Side-chain swaps in a minibinder against a lipocalin-family protein

The target is a lipocalin/cytosolic fatty-acid binding domain-containing protein from Metatheria.

Target sequence: MMKAVLLGGLLGLLWGSPVQADDVPLQDNFDNSKFQGMWYITAAASDDEDFLAMKDMMKMPVTFVTPLANGDLSVKIVFPGPDGGCQKVDAIFTKGAMPGQFSNPAMGQEDISVLSSDYKHYAILRIKMNKGPVQRVMMQLYCRSPELFAEGAQKMQMLAPKLNLNPSQGAIFPQSDECNSALTE

Starting binder sequence: NKELIKQMLIMVKILFDFGGTPESLEEILVDFMEKYGKDDMRMMLEMGKEMYKDDPDFVKFLENFYRKYLQ

All structures here are computed models, and the binding outcomes drawn from them are predictions, not measurements.

1. The M8F/D17T mutant is predicted to bind better than the starting design and becomes the running best. In the binder's first helix, F8 rests on target P82 and D83, as methionine did. Binder D17 formed a salt bridge with target K131 but also sat near the acidic D48 and D50. The neutral T17 touches target M129 instead, and binder K13 gains a salt bridge with D50. Relief of charge repulsion and an aromatic ring against proline may both help, but their effects cannot be separated here.

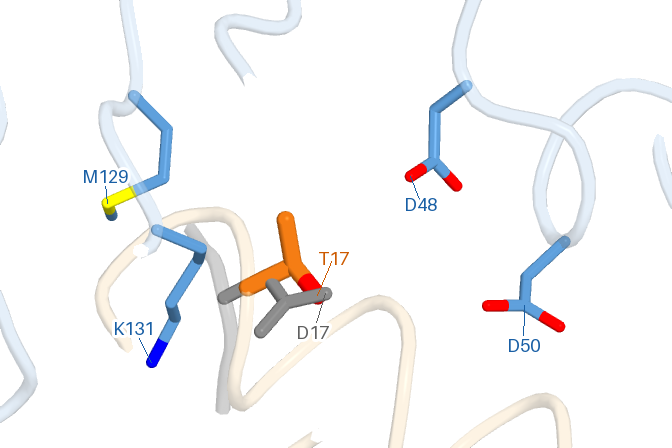
D17T beside target D48, D50, M129 and K131, with the old side chain gray, the new one orange and target residues blue. Dashes in these pictures mark polar contacts in a single prediction; the text counts only contacts that most of the models share.

2. With G20I, the modelled interaction gets stronger, and the swap is carried forward. Glycine, in the loop after the binder's first helix, only grazed the target, whereas isoleucine packs against target V89. Binder S24 also gains a hydrogen bond to target D90. The new hydrophobic contact probably outweighs the packing lost by binder L15, T17 and T21.

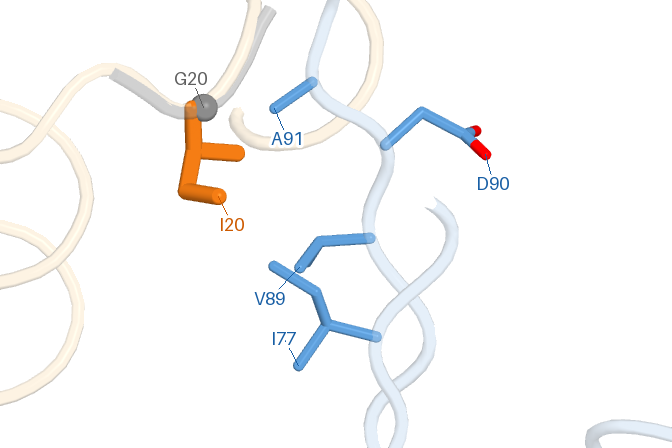
G20I with target I77, V89, D90 and A91.

3. Q7W/T17E is predicted to bind far worse than the running best and is dropped. Binder Q7 lay against target M54, M57 and P82, while T17 lightly brushed D48 and M129. The mutant cannot be placed reliably on the target, so its contacts are unknown. Tryptophan may be too bulky, and glutamate would return negative charge to an acidic neighborhood.

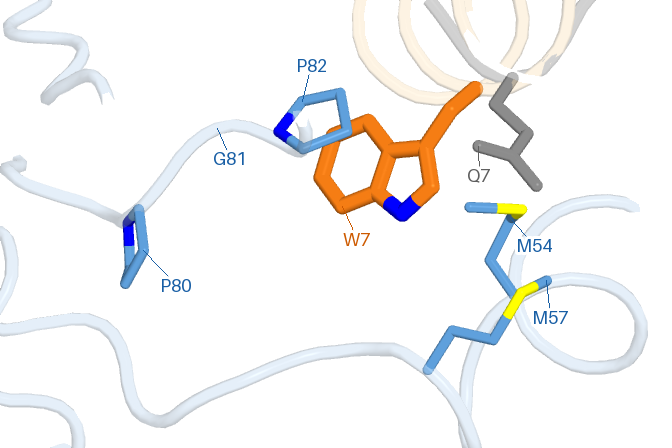
Q7W with target M54, M57, P80, G81 and P82.

4. F8G/L15R is computed to be highly unfavorable and is not kept. In the running best, these first-helix positions cover target P82 and D83 (binder F8) and target F79 (binder L15). No dependable complex emerges for the mutant. Plausibly, glycine removes packing and loosens the helix, while arginine brings a charge into a hydrophobic contact.

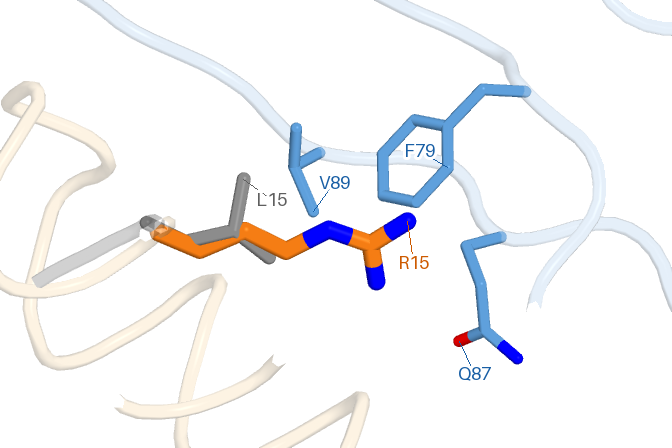
L15R, with the mutant overlaid on the earlier design's pose, near target F79, Q87 and V89.

5. The L15I/S24L mutant is predicted to bind much more weakly, leaving the running best unchanged. Binder L15 met target F79, and S24, in the second helix, touched target V89 and hydrogen-bonded to D90. The mutant's placement is uncertain, but a leucine side chain cannot make serine's hydrogen bonds, and the branching of isoleucine may fit F79 less well.

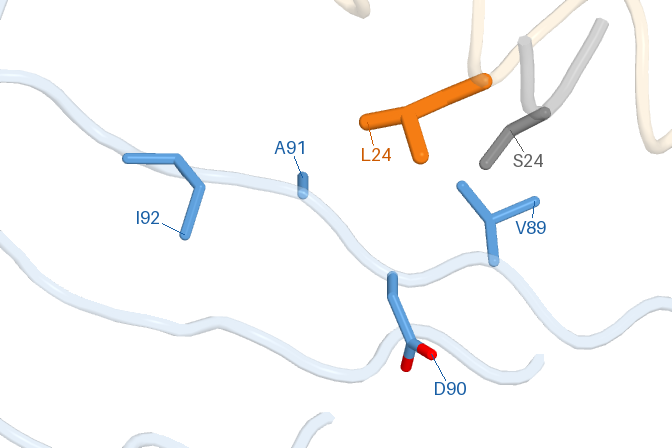
S24L with target V89, D90, A91 and I92.

6. E27R leaves predicted binding about the same and is not adopted at this point. Binder E27, in the second helix, had no lasting contact with the target. Arginine reaches the backbone of target K88 with a hydrogen bond and forms a salt bridge with D90. These bring no clear benefit, perhaps because exposed polar contacts compete with water.

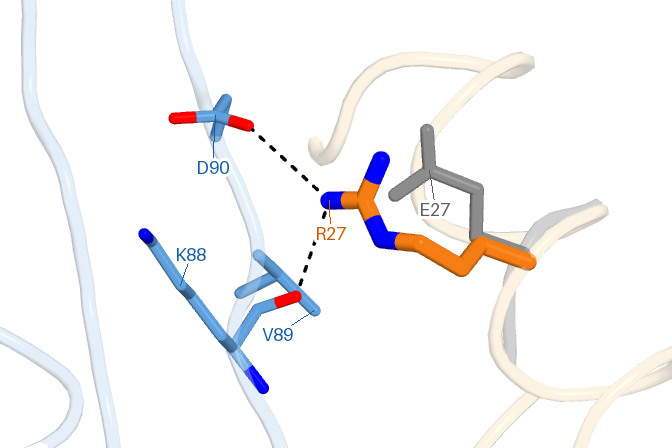
E27R with target K88, V89 and D90.

7. The modelled interaction gets far weaker with F18R/Y52K, and both swaps are discarded. Binder F18, at the end of the first helix, nestled against target D48, I127 and M138. Arginine trades this for a salt bridge with target E110 and a backbone hydrogen bond to N104. In the binder's third helix, K52 forms a salt bridge with target D50, replacing tyrosine's packing and hydrogen bond there. Charge pairing appears to be a poor substitute for the lost packing, though neither swap is tested alone.

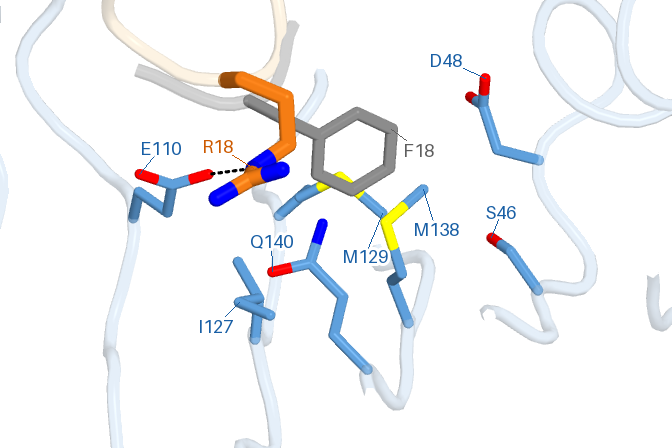
F18R among target residues including D48, E110, I127 and M138.

8. R67K makes no appreciable difference to predicted binding, so the running best stands. Neither side chain engages the target steadily from this site in the binder's fourth helix, and the charge is conserved. Binder T21 loses a hydrogen bond to the backbone of target D90, at little apparent cost.

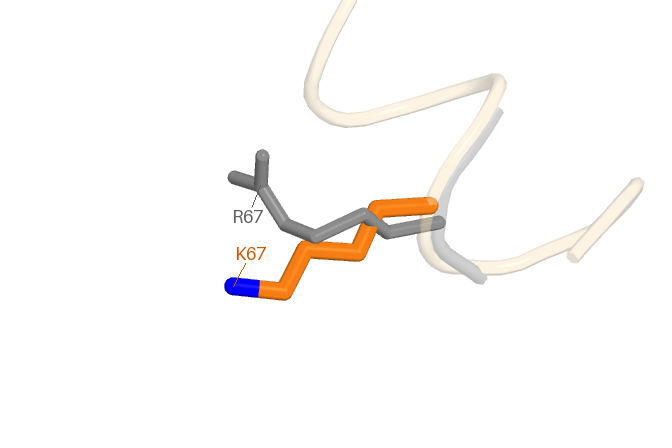
R67K, with no target residue near enough to be drawn.

9. F16N/F18L is predicted to bind about as well as the running best and is not retained. Binder N16 gives up phenylalanine's contact with target M107, and binder T21 loses its hydrogen bonds to target D90. However, binder L18 still packs against target I127 and M138, adding M129 and a backbone hydrogen bond to N104. This suggests that leucine can serve the same hydrophobic patch as phenylalanine, although the swaps could be offsetting each other.

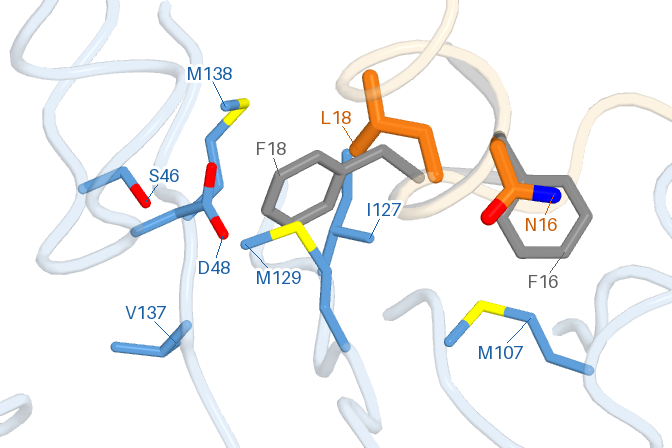
F18L and F16N with target residues including M107, I127, M129 and M138.

10. For F8L/F16L, the prediction is much weaker binding, and the mutant is set aside. The leucines keep the same target partners, P82 and D83 for binder position 8 and M107 for position 16. Yet the unchanged binder F18 loses its packing against target D48, I127 and M138. The smaller side chains may alter how the first helix sits, with the cost arising away from the swaps.

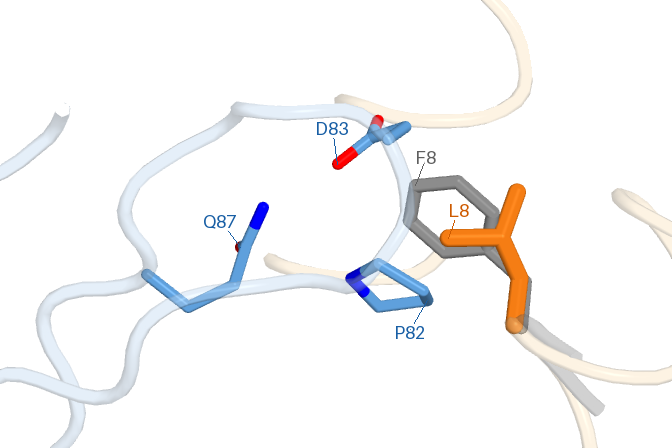
F8L with target P82, D83 and Q87.

11. F8N/K13R is computed to be strongly unfavorable and goes no further. Binder N8 scarcely reaches target P82 and D83, and binder M11 loses contact with target Q87. Binder R13 lacks lysine's salt bridge with target D50 and lies against the positively charged K131. Both lost packing and poorer charge pairing could contribute.

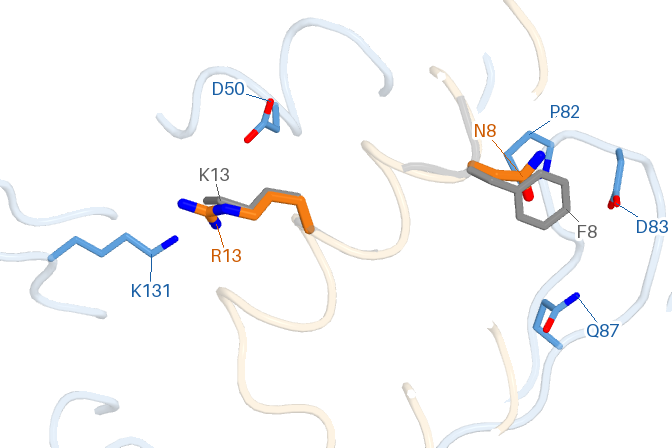
F8N and K13R with target D50, P82, D83, Q87 and K131.

12. The F18V/Y36N mutant is predicted to bind far worse and is dropped. Binder V18 keeps target M138 but no longer reaches D48 or I127. In the binder's second helix, N36 loses tyrosine's hydrogen bond to target D83, and binder F8 and K35 also let go of D83. The shorter side chains thus seem to weaken separate parts of the interface.

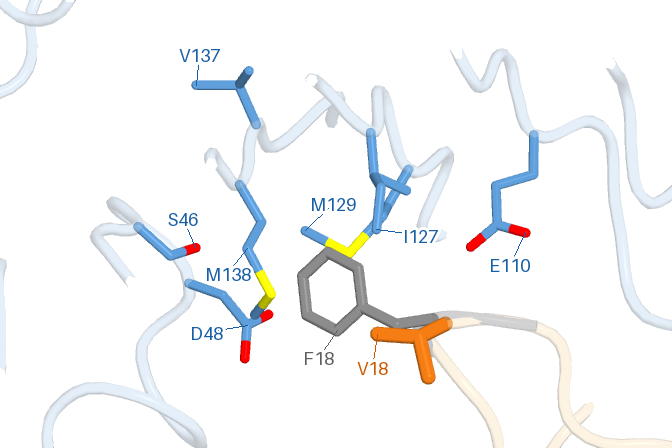
F18V among target residues including D48, I127, V137 and M138.

13. With F8Y, the modelled interaction gets weaker, so phenylalanine stays. Binder Y8 preserves the packing against target P82 and D83 and adds a hydrogen bond to D83. The contacts do not explain the decline, though the hydroxyl may cost more to strip of water than its bond repays.

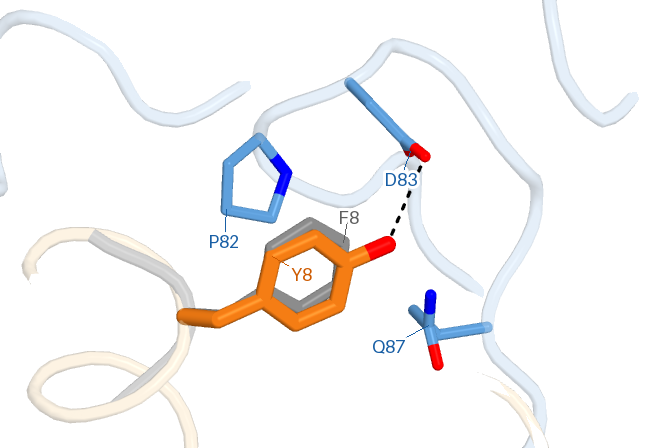
F8Y with target P82, D83 and Q87.

14. L9A/T17D is predicted to bind much more weakly and is not kept. Binder position 9 has no steady target contact with either residue. Binder D17 recovers its salt bridge with target K131 but again sits near D48 and D50, while binder I14 and F18 lose target F51 and D48, respectively. This fits the repulsion inferred for mutant 1, although L9A could also disturb the binder's own fold.

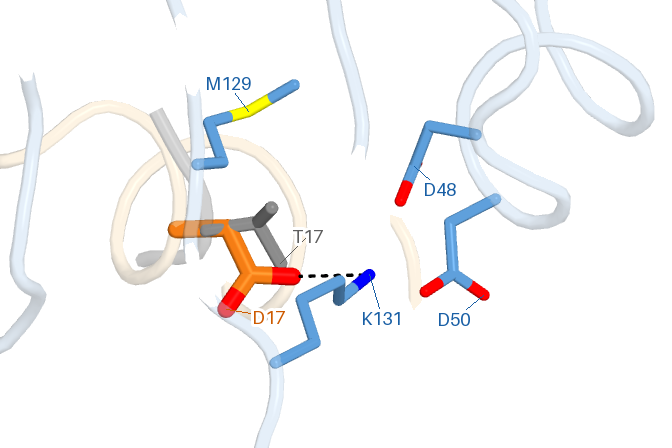
T17D with target D48, D50, M129 and K131.

15. I20G/P22K is computed to be unfavorable, and the running best is unchanged. At the start of the binder's second helix, K22 touches target M107 as proline did. Binder G20 loses isoleucine's packing against target V89, binder I28 also leaves V89, and S24 loses a hydrogen bond to target D90. Given mutant 2, the return to glycine is the likelier cause.

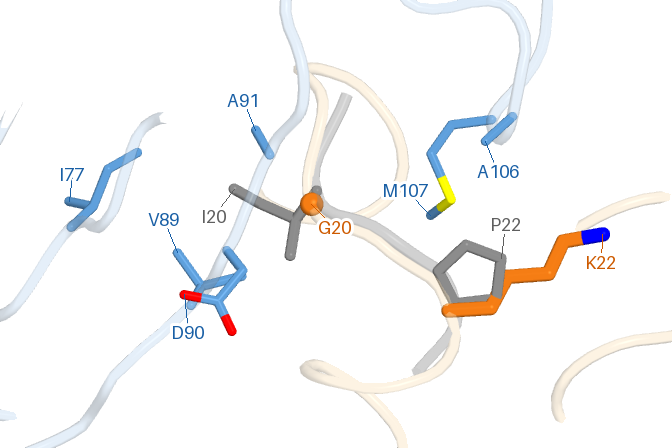
I20G and P22K with target residues including V89, D90 and M107.

16. P22L/E27R is predicted to bind more tightly and becomes the running best. Binder L22 loses proline's contact with target M107, and R27 has no persistent target partner in this model. Elsewhere, binder T21 gains packing against target D90, and binder D57, in the fourth helix, forms a salt bridge with target K131. Because E27R alone made little difference, P22L probably matters, by itself or together with it. Direct contacts do not explain the gain, which may reflect a small adjustment of the binder's helices.

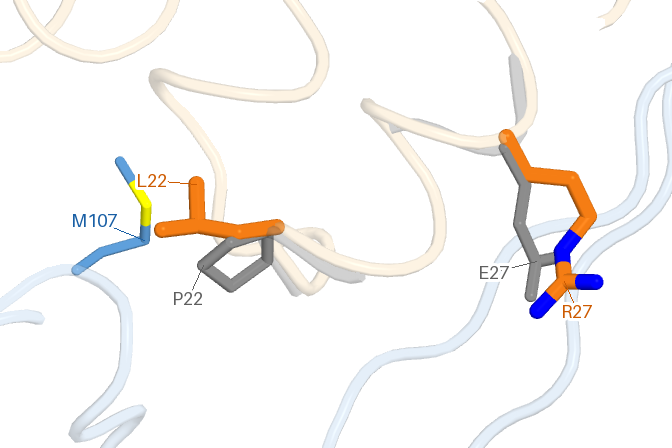
P22L and E27R with target M107.

The best design overall is mutant 16, which carries M8F/D17T/G20I/P22L/E27R and is predicted to bind far better than the start, with a confidently modelled interface.

Final binder sequence: NKELIKQFLIMVKILFTFGITLESLERILVDFMEKYGKDDMRMMLEMGKEMYKDDPDFVKFLENFYRKYLQ

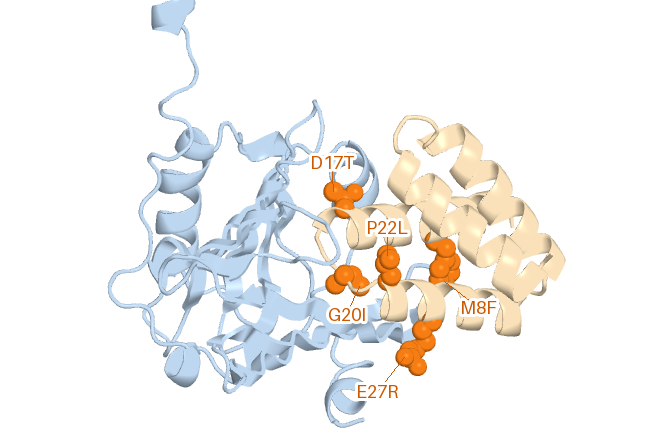
The whole final complex, with the target pale blue, the binder pale orange and side chains that differ from the start as orange spheres.

Against this target, the predictions favor a largely hydrophobic face on the binder's first helix. Binder F8 covers target P82 and D83, binder M11 and L15 meet target F79, and binder I14 meets target F51 and M54. Position 18 appears to need a nonpolar side chain that reaches both I127 and M138 of the target, such as phenylalanine or possibly leucine. Neutral threonine is favored at position 17, near target D48 and D50, and isoleucine at position 20, against target V89. Leucine at 22 with arginine at 27 seems to help indirectly.

Polar contacts surround this packing: binder T21 and S24 with target D90, binder K35 and Y36 with target D83, binder Y52 with target D50, and binder D57 with target K131. The predictions disfavor tyrosine at binder position 8 and glycine at 20. Less certainly, since the evidence comes from paired swaps, they also argue against small residues at 8, acidic residues at 17, arginine at 15 or 18, valine at 18, and bulky replacements at 7 or 24. Overall, they favor preserving hydrophobic packing over adding a salt bridge or hydrogen bond.